The target is a peptidase S24/S26A/S26B/S26C domain-containing protein from the Rhizobium/Agrobacterium group, possibly one domain of it.

Target sequence: MSNFLASAIPAETIMSDRLRIRMVDGDGMAPDLCGLRDYVMILPVDRYHCDGVYLVDRGFGGTLYRADRSDRRETPIRMRLDNPCYHRGADHGYSYFTLEKFNEMVLGFVVANIKVTNEPMLREAMGA

Starting minibinder sequence: MSEIAKILQKLFKEAMKEASKKSSDDDFFDEDVKKILKLLEEYFEENGLSGIIEIELNENFKIS

Folding the sequences together gives this model.
């Protein structure tokens, strides 16, 4: 099997196998994304693509962070939690990274937020 | 927590199979992902799930 698995698989299979739905955990992305209530649809990625919310593993498992470009040439990527309670301190909650370091840590990009407004009806509709 | 996530994943996978024939390439394209997500919204609406599941697309998503 080659290291280019994605290019050998039909598009519909690649898309269905690559997008993942994950429940939000913790309060880091509150209030927009509430832990144990809201879900996100994640596309696995291995690099920075655009500003947005990424699933990032800093050594203790994947956590959601909002990332954008910084004005620091040597550390052009900055990221932080959305929840304002974490925006204290001199850097207002931001951590700064080289592109290389960010790309080592990134696991995925949030392409959509998912709200389930009636769990019993969803379970019934899907036969669960 | 994973029960609802598993239900959503299964539903998404089934919907993607019905929609994804319109994407014929092996490549990821920013527009292809957005197009497929919009088709998923339409699929959910057509199947009576719009009042049960809400999808908020990230309009800033792009792959370059």
């Amino acid at each position: 099997m080659s290291n280019f698995l994605a290019s050998a698989i039909p598009a519909e299979t690649i898309m269905s196998d690559r997008l993942r739905i994950r429940m939000v955990d913790g309060d880091g992305m509150a209030p927009d994304l509430c832990g144990l209530r809201d879900y996100v649809m994640i596309l696995p990625v291995d690099r920075y693509h655009c500003d947005g919310v990424y699933l990032v593993d800093r050594g203790f498992g994947g956590t959601l962070y909002r990332a954008d470009r910084s004005d620091r040439r040597e550390t052009p990527i900055r990221m932080r939690l959305d929840n304002p309670c974490y925006h204290r301190g001199a850097d207002h909650g931001y951590s700064y990274f080289t592109l290389e370091k960010f790309n080592e840590m990134v696991l995925g990009f949030v392409v959509a937020n998912i709200k389930v407004t009636n769990e019993p009806m969803l379970r019934e509709a899907m036969g669960a | 927590m994973s029960e609802i996530a598993k239900i959503l994943q299964k539903l998404f996978k089934e919907a993607m199979k019905e929609a994804s024939k319109k994407s014929s390439d092996d490549d990821f394209f920013d527009e292809d992902v957005k197009k497929i997500l919009k088709l998923l919204e339409e699929y959910f609406e057509e199947n009576g799930l719009s009042g049960i599941i809400e999808i908020e697309l990230n309009e800033n998503f792009k792959i370059s």

All structures and binding outcomes here are computed predictions, not measurements.

The first candidate makes the edit F12T in the starting design, where F12 of the binder's first helix rests against target L19, I21 and M41. The prediction for F12T: a better binder. T12 keeps only the I21 contact, but binder S2 gains a hydrogen bond to target Y39, and binder E3 and Q9 reach target A128 and I21. The smaller side chain may let the helix settle closer along its length. This becomes the working design.

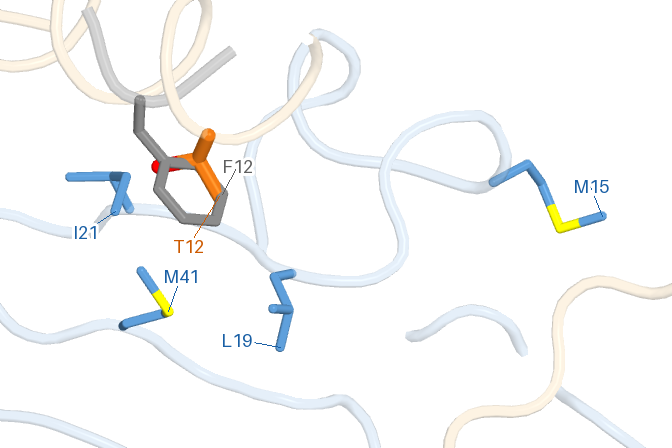
F12T beside target L19, I21 and M41, with the old side chain in gray, the new one in orange and target residues in blue. In every panel, a dashed line is a polar contact in that particular model; the discussion ignores those that don't recur across predictions.

Next comes L8I+Q9E, in the same helix. Binder L8 lies against target I21 and Y39, while Q9 touches target R20 and I21 and hydrogen-bonds to the backbone of L19 and I21. The complex with this variant is predicted to bind less tightly than the working design. I8 adds target I114, but E9 loses the backbone bonds, and binder S2 loses its bond to Y39. Glutamate lacks glutamine's side-chain hydrogen-bond donor, which may matter, though either edit could be responsible. Both are dropped.

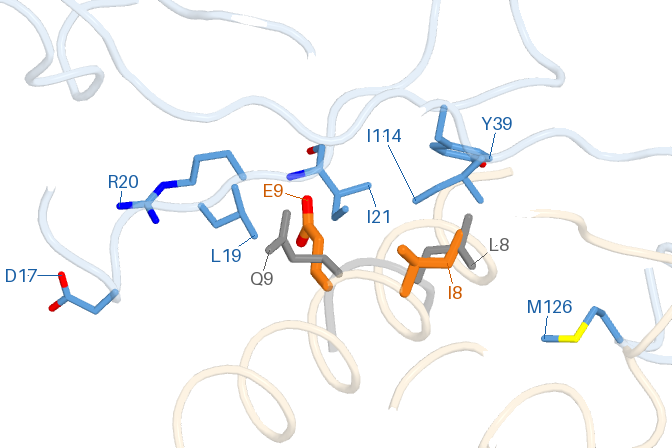
L8I+Q9E with target L19, R20, I21, Y39 and I114.

Q9V+V33W replaces binder Q9, with its bonds to the backbone of target L19 and I21, and V33, which touches target V111 from the second helix. The predicted affinity trails that of the working design by a wide margin. The variant cannot be placed reliably on the target, so there are no new contacts to read. Tryptophan may be too large for the space by V111, or the lost glutamine may matter. Neither edit is kept.

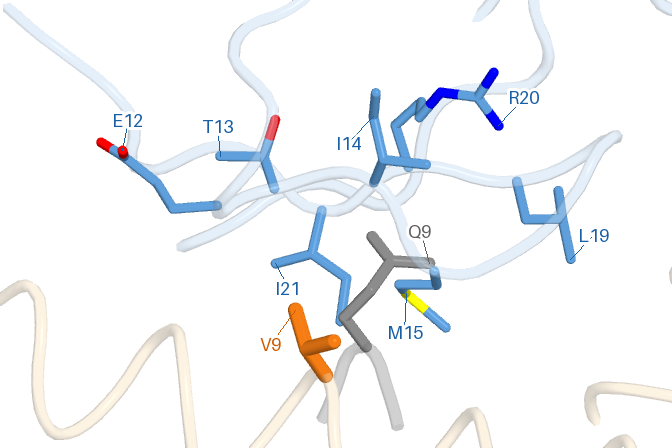
Q9V near target L19, R20 and I21.

In E54K+S64N, binder E54 belongs to the strand and pairs backbone to backbone with target K115, while the terminal S64 has no lasting target contact. The computed result: a better binder. K54 keeps the same pairing and N64 also stays free, so the contacts do not explain the gain. Both edits join the working design.

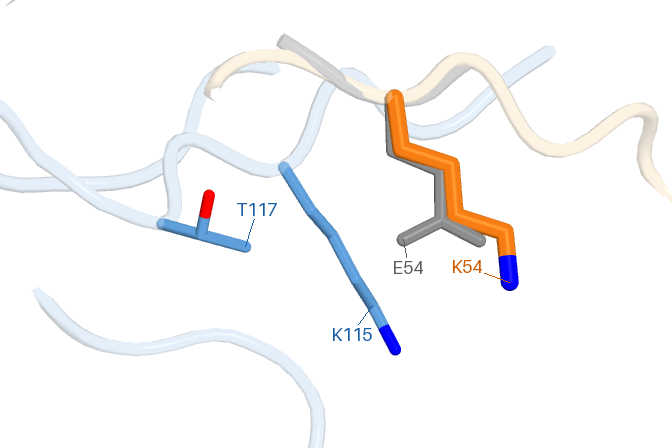
E54K beside target K115 and T117.

The candidate L8I+N58D changes binder L8, against target I21 and Y39, and N58, in the loop after the strand. N58 rests on target V111, pairs with its backbone and hydrogen-bonds to the backbone of V110. The modelled complex binds far less tightly than the working design. I8 again adds target I114, but D58 only grazes V111, and the bond from binder S2 to target Y39 goes. Disturbing both the helix and the end of the strand may be too costly. The pair is discarded.

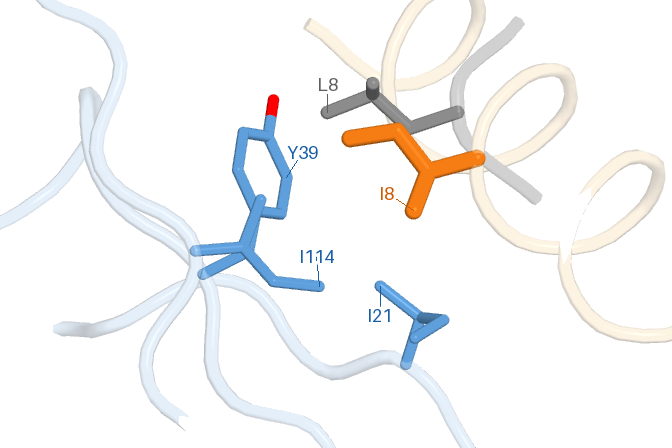
L8I among target I21, Y39 and I114.

M16I+D27E alters binder M16, which touches target L19 from the first helix, and D27, a loop residue with no stable partner on the target. The expected affinity about equals that of the working design. I16 touches target M15 and S16 as well as L19, and E27 remains unengaged. One hydrophobic side chain seems to stand in for another at position 16. The working design is unchanged.

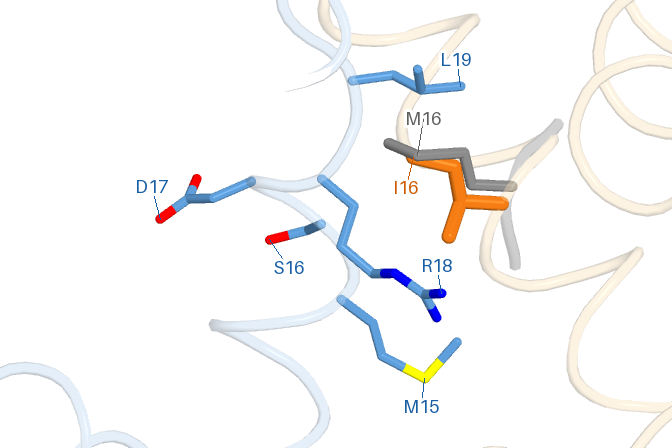
M16I next to target M15, S16 and L19.

L49Y+I52Y falls in the binder loop before the strand. L49 touches target L122, and I52 lies against target N118, M121 and L122 while hydrogen-bonding to the backbone of T117. The prediction for the pair: a better binder. Y49 extends to target A125 and M126, and Y52 keeps the old contacts and adds a backbone bond with N118. Binder I4 also gains target M126. The rings probably cover more of this hydrophobic target helix, though their separate shares are unknown. Both are carried forward.

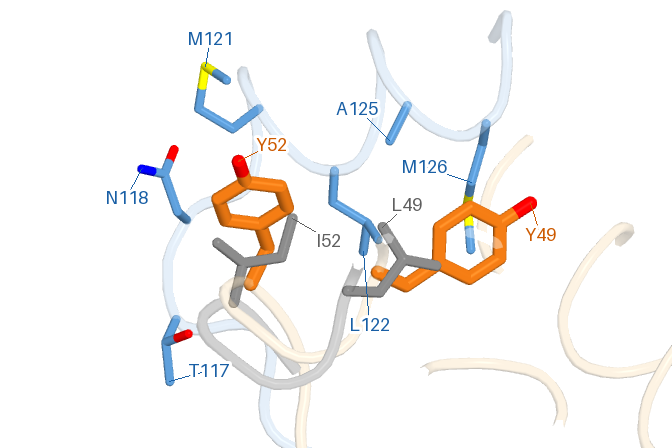
L49Y+I52Y along target N118, M121, L122, A125 and M126.

L8I+N58D is then tried on the updated working design, where binder L8 still meets target I21 and Y39, and N58 still holds target V110 and V111. The complex is predicted to bind far less tightly. I8 only brushes Y39, and D58 retains just the backbone pairing with V111. Binder I4 leaves Y39, and Q9 loses its bonds to target L19 and I21. Isoleucine branches close to the backbone and may unseat the helix, but its effect is not separated from that of N58D. Neither is adopted.

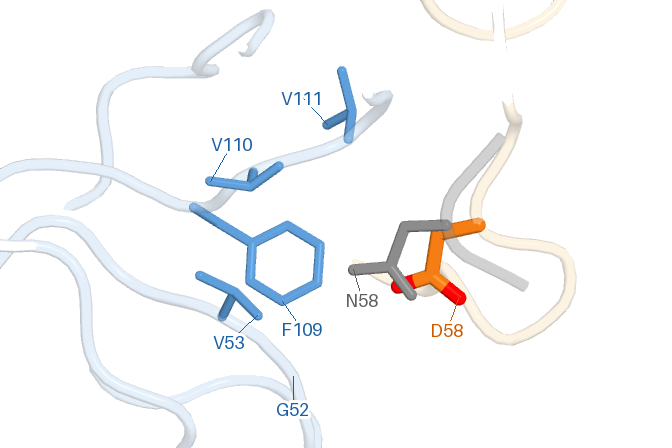
N58D near target F109, V110 and V111.

Y52I+I63P restores the original residue at binder position 52, where tyrosine meets target T117, N118, M121 and L122. It also replaces I63 in the tail, which rests on target L43 and H49 and makes a backbone hydrogen bond to H49. The predicted affinity falls far short of the working design's. I52 keeps all the tyrosine's contacts, whereas P63 has no lasting ones. Proline is rigid and has no backbone NH, so a detached tail is a plausible cause, although the lost ring may contribute. Both edits are rejected.

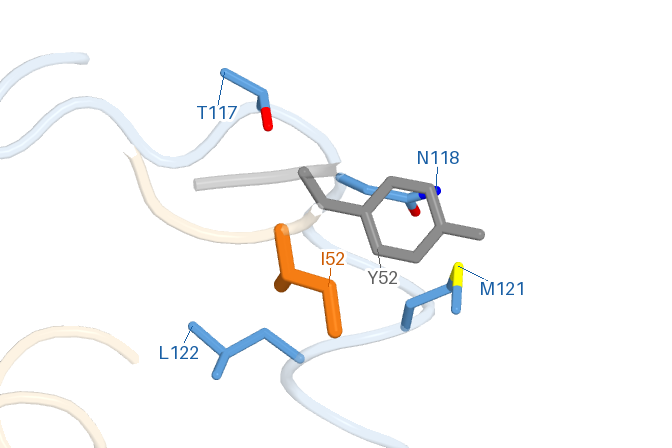
Y52I with target T117, N118, M121 and L122.

M16I comes next on its own, with binder M16 now touching target M15, S16, D17 and L19. The computed outcome: essentially no change in binding. I16 touches only L19. Isoleucine has now been neutral with both more and fewer contacts, suggesting that the target's M15 to D17 stretch contributes little here. M16 stays.

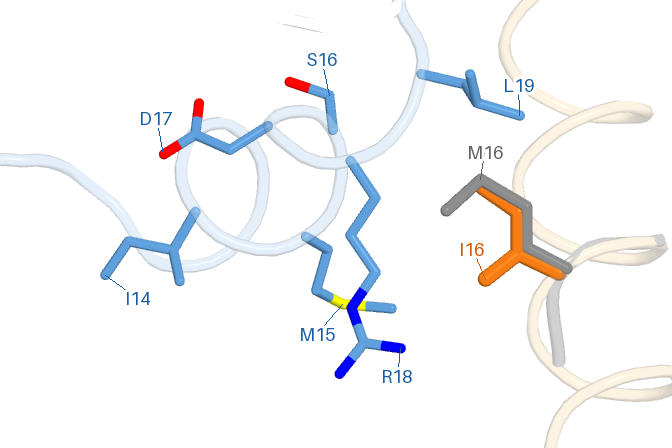
M16I beside target M15, S16, D17 and L19.

T12I+F28Q edits binder T12, which at this stage touches target M41, and F28, which lies against target M15 and R18 from the loop between the helices. The modelled complex binds less tightly than the working design. I12 touches target I21 and M41, but Q28 finds no steady partner, and binder I36 loses target L19. The loss could come from the missing ring at 28 or from extra bulk at 12, where phenylalanine also fared worse than threonine. The edits are not kept.

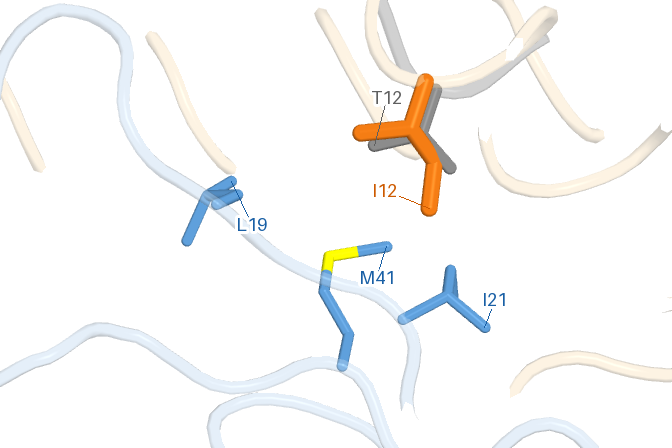
T12I with target L19, I21 and M41.

I4Y changes a residue near the start of the binder's first helix that sits among target Y39, L122, R123 and M126. The expected affinity trails the working design's by a wide margin. Y4 trades R123 for target V116. Elsewhere, binder S2 loses its bond to Y39, T12 leaves target M41 and I53 leaves V116. The ring probably fits this hollow poorly and shifts its neighbours. I4 is retained.

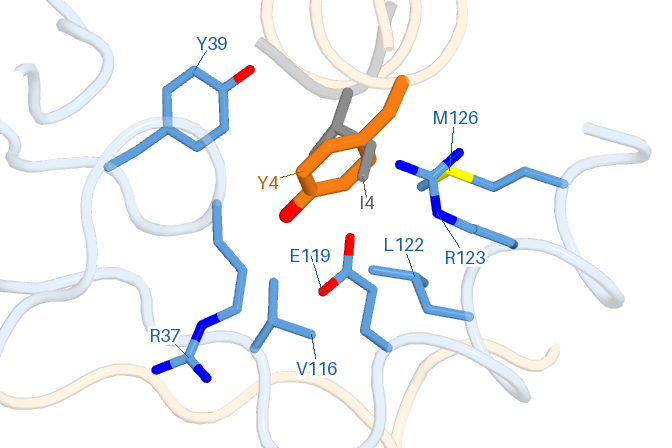
I4Y among target Y39, V116, L122, R123 and M126.

N58R replaces the binder asparagine that bonds to the backbone of target V110 and V111 and rests on V111. The prediction for N58R: no real change in binding. R58 keeps the V111 pairing and lies against both valines, but loses the V110 bond and brings its positive charge near target R66. Added contact may offset these costs, or the asparagine's bond may be worth little. N58 stays.

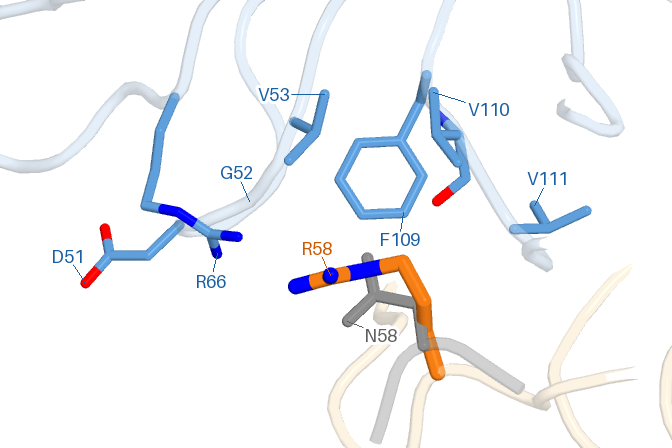
N58R near target R66, V110 and V111.

Q9V is tried alone, at the binder glutamine that touches target I21 and bonds to the backbone of L19 and I21. The complex is predicted to bind about as tightly as the working design. V9 gives up those bonds and touches target I14, while binder L8 gains target I114. The glutamine's bonds therefore look dispensable, which casts suspicion on V33W in the earlier Q9V+V33W, although the design has since changed. Q9V is not adopted.

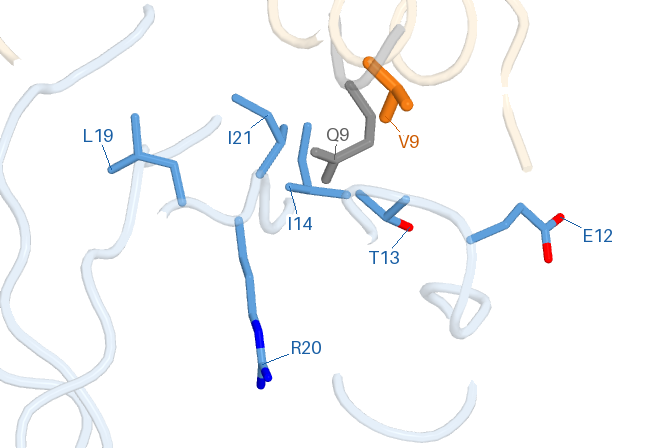
Q9V with target I14, L19, R20 and I21.

L57I concerns a binder strand residue that only skims target V111 and A112. Its computed affinity roughly equals that of the working design. I57 is just as peripheral, and binder N58 loses its bond to target V110 at no evident cost, another hint that this bond is minor. L57 remains.

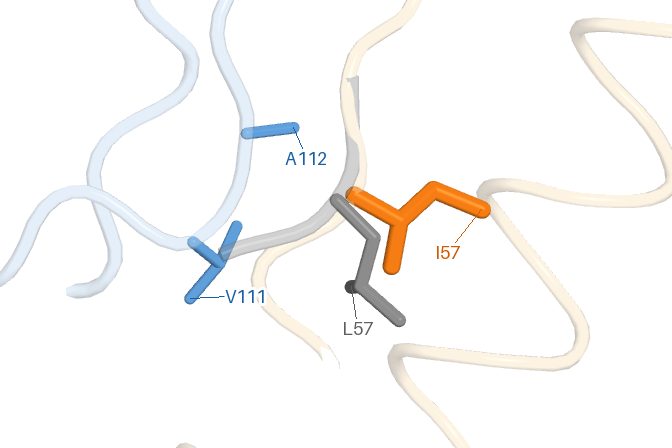
L57I beside target V111 and A112.

In E3P+I53L, binder E3 sits at the start of the first helix, just within reach of target R123 and A128, and I53 lies against target I114, V116 and L122 from the strand. The predicted result: binding about unchanged. P3 grazes A128 and L53 keeps only L122, while binder L8 picks up target I114 and Y52 picks up A125. Proline is often tolerated in a helix's first turn, and the neighbours may make up for what position 53 loses. Neither edit is carried forward.

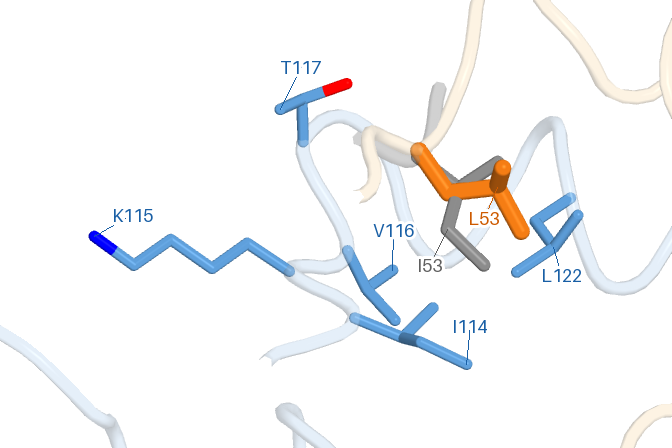
I53L with target I114, V116 and L122.

I4L swaps in an isomer of the binder isoleucine that meets target Y39, L122, R123 and M126. The modelled complex binds less tightly than the working design. L4 loses R123, and the bond from binder S2 to Y39 disappears, as both did with tyrosine. Since leucine is the same size and just as hydrophobic, the site appears to select for isoleucine's shape. I4 stays.

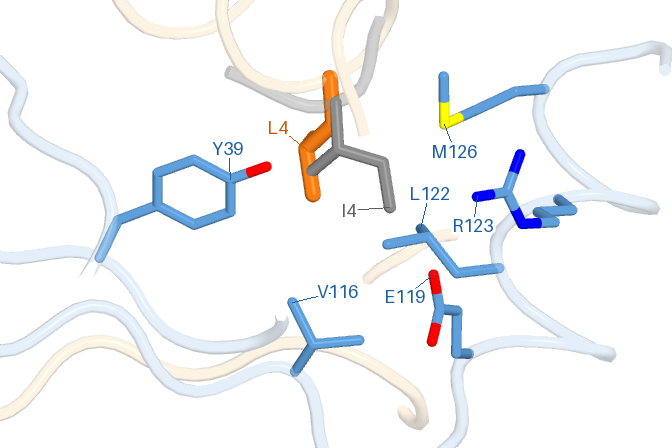
I4L among target Y39, L122, R123 and M126.

I7F+N58D combines an edit at binder I7, which touches target M126 from the first helix, with one at N58, which holds target V110 and V111. The expected affinity about matches that of the working design. F7 stays on M126, D58 only grazes V111, and binder E3 gains a salt bridge to target R123. Unless I7F is compensating, N58D is tolerable, pointing to L8I as the likelier problem in L8I+N58D. The working design is unchanged.

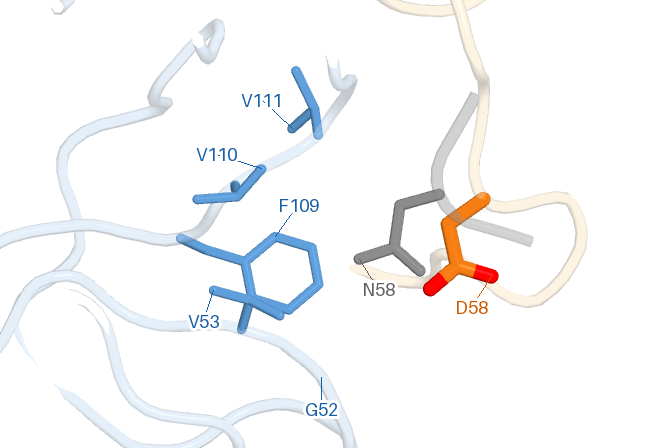
N58D beside target F109, V110 and V111.

The best design overall carries F12T+L49Y+I52Y+E54K+S64N. It is predicted to bind far better than the starting design, and its interface is modelled with confidence.

Final sequence: MSEIAKILQKLTKEAMKEASKKSSDDDFFDEDVKKILKLLEEYFEENGYSGYIKIELNENFKIN

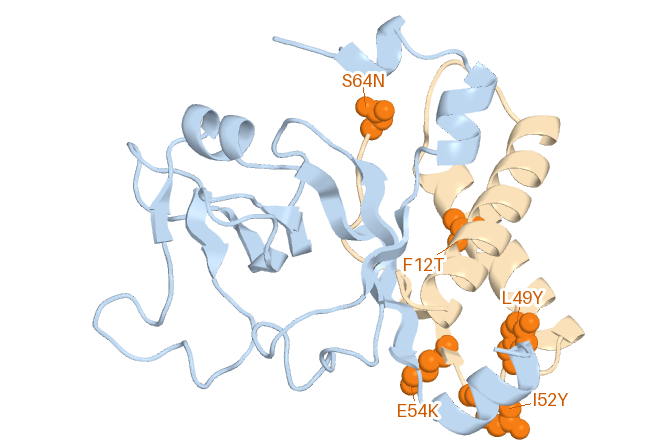
The whole final complex, with the target in pale blue, the binder in pale orange and side chains that differ from the start as orange spheres.

The predictions favor a binder that pairs its backbone with the target's V111 to N118 stretch, through positions 52, 54, 56 and 58, and covers the hydrophobic surface alongside. Tyrosines at binder 49 and 52, favored as a pair, cover target M121, L122, A125 and M126. Lysine at 54 and asparagine at 64 are also favored together, for reasons that remain unclear.

In the first helix, fit seems to count for more than size. The predictions favor isoleucine at binder 4, between target Y39 and L122, and the small threonine at 12, by target I21 and M41. They also support keeping L8 against target I21 and Y39, F28 by target M15 and R18, a compact V33 against target V111, and I63 on target L43 and H49. Binder positions 9, 16, 57 and 58 each accept a single edit with little predicted effect.

The clearest edits to avoid are tyrosine or leucine at 4 and a return to phenylalanine at 12. L8I appears only in candidates predicted to bind worse, though never alone. Q9E, T12I, F28Q, V33W, Y52I and I63P are also suspect, each on the evidence of a paired edit.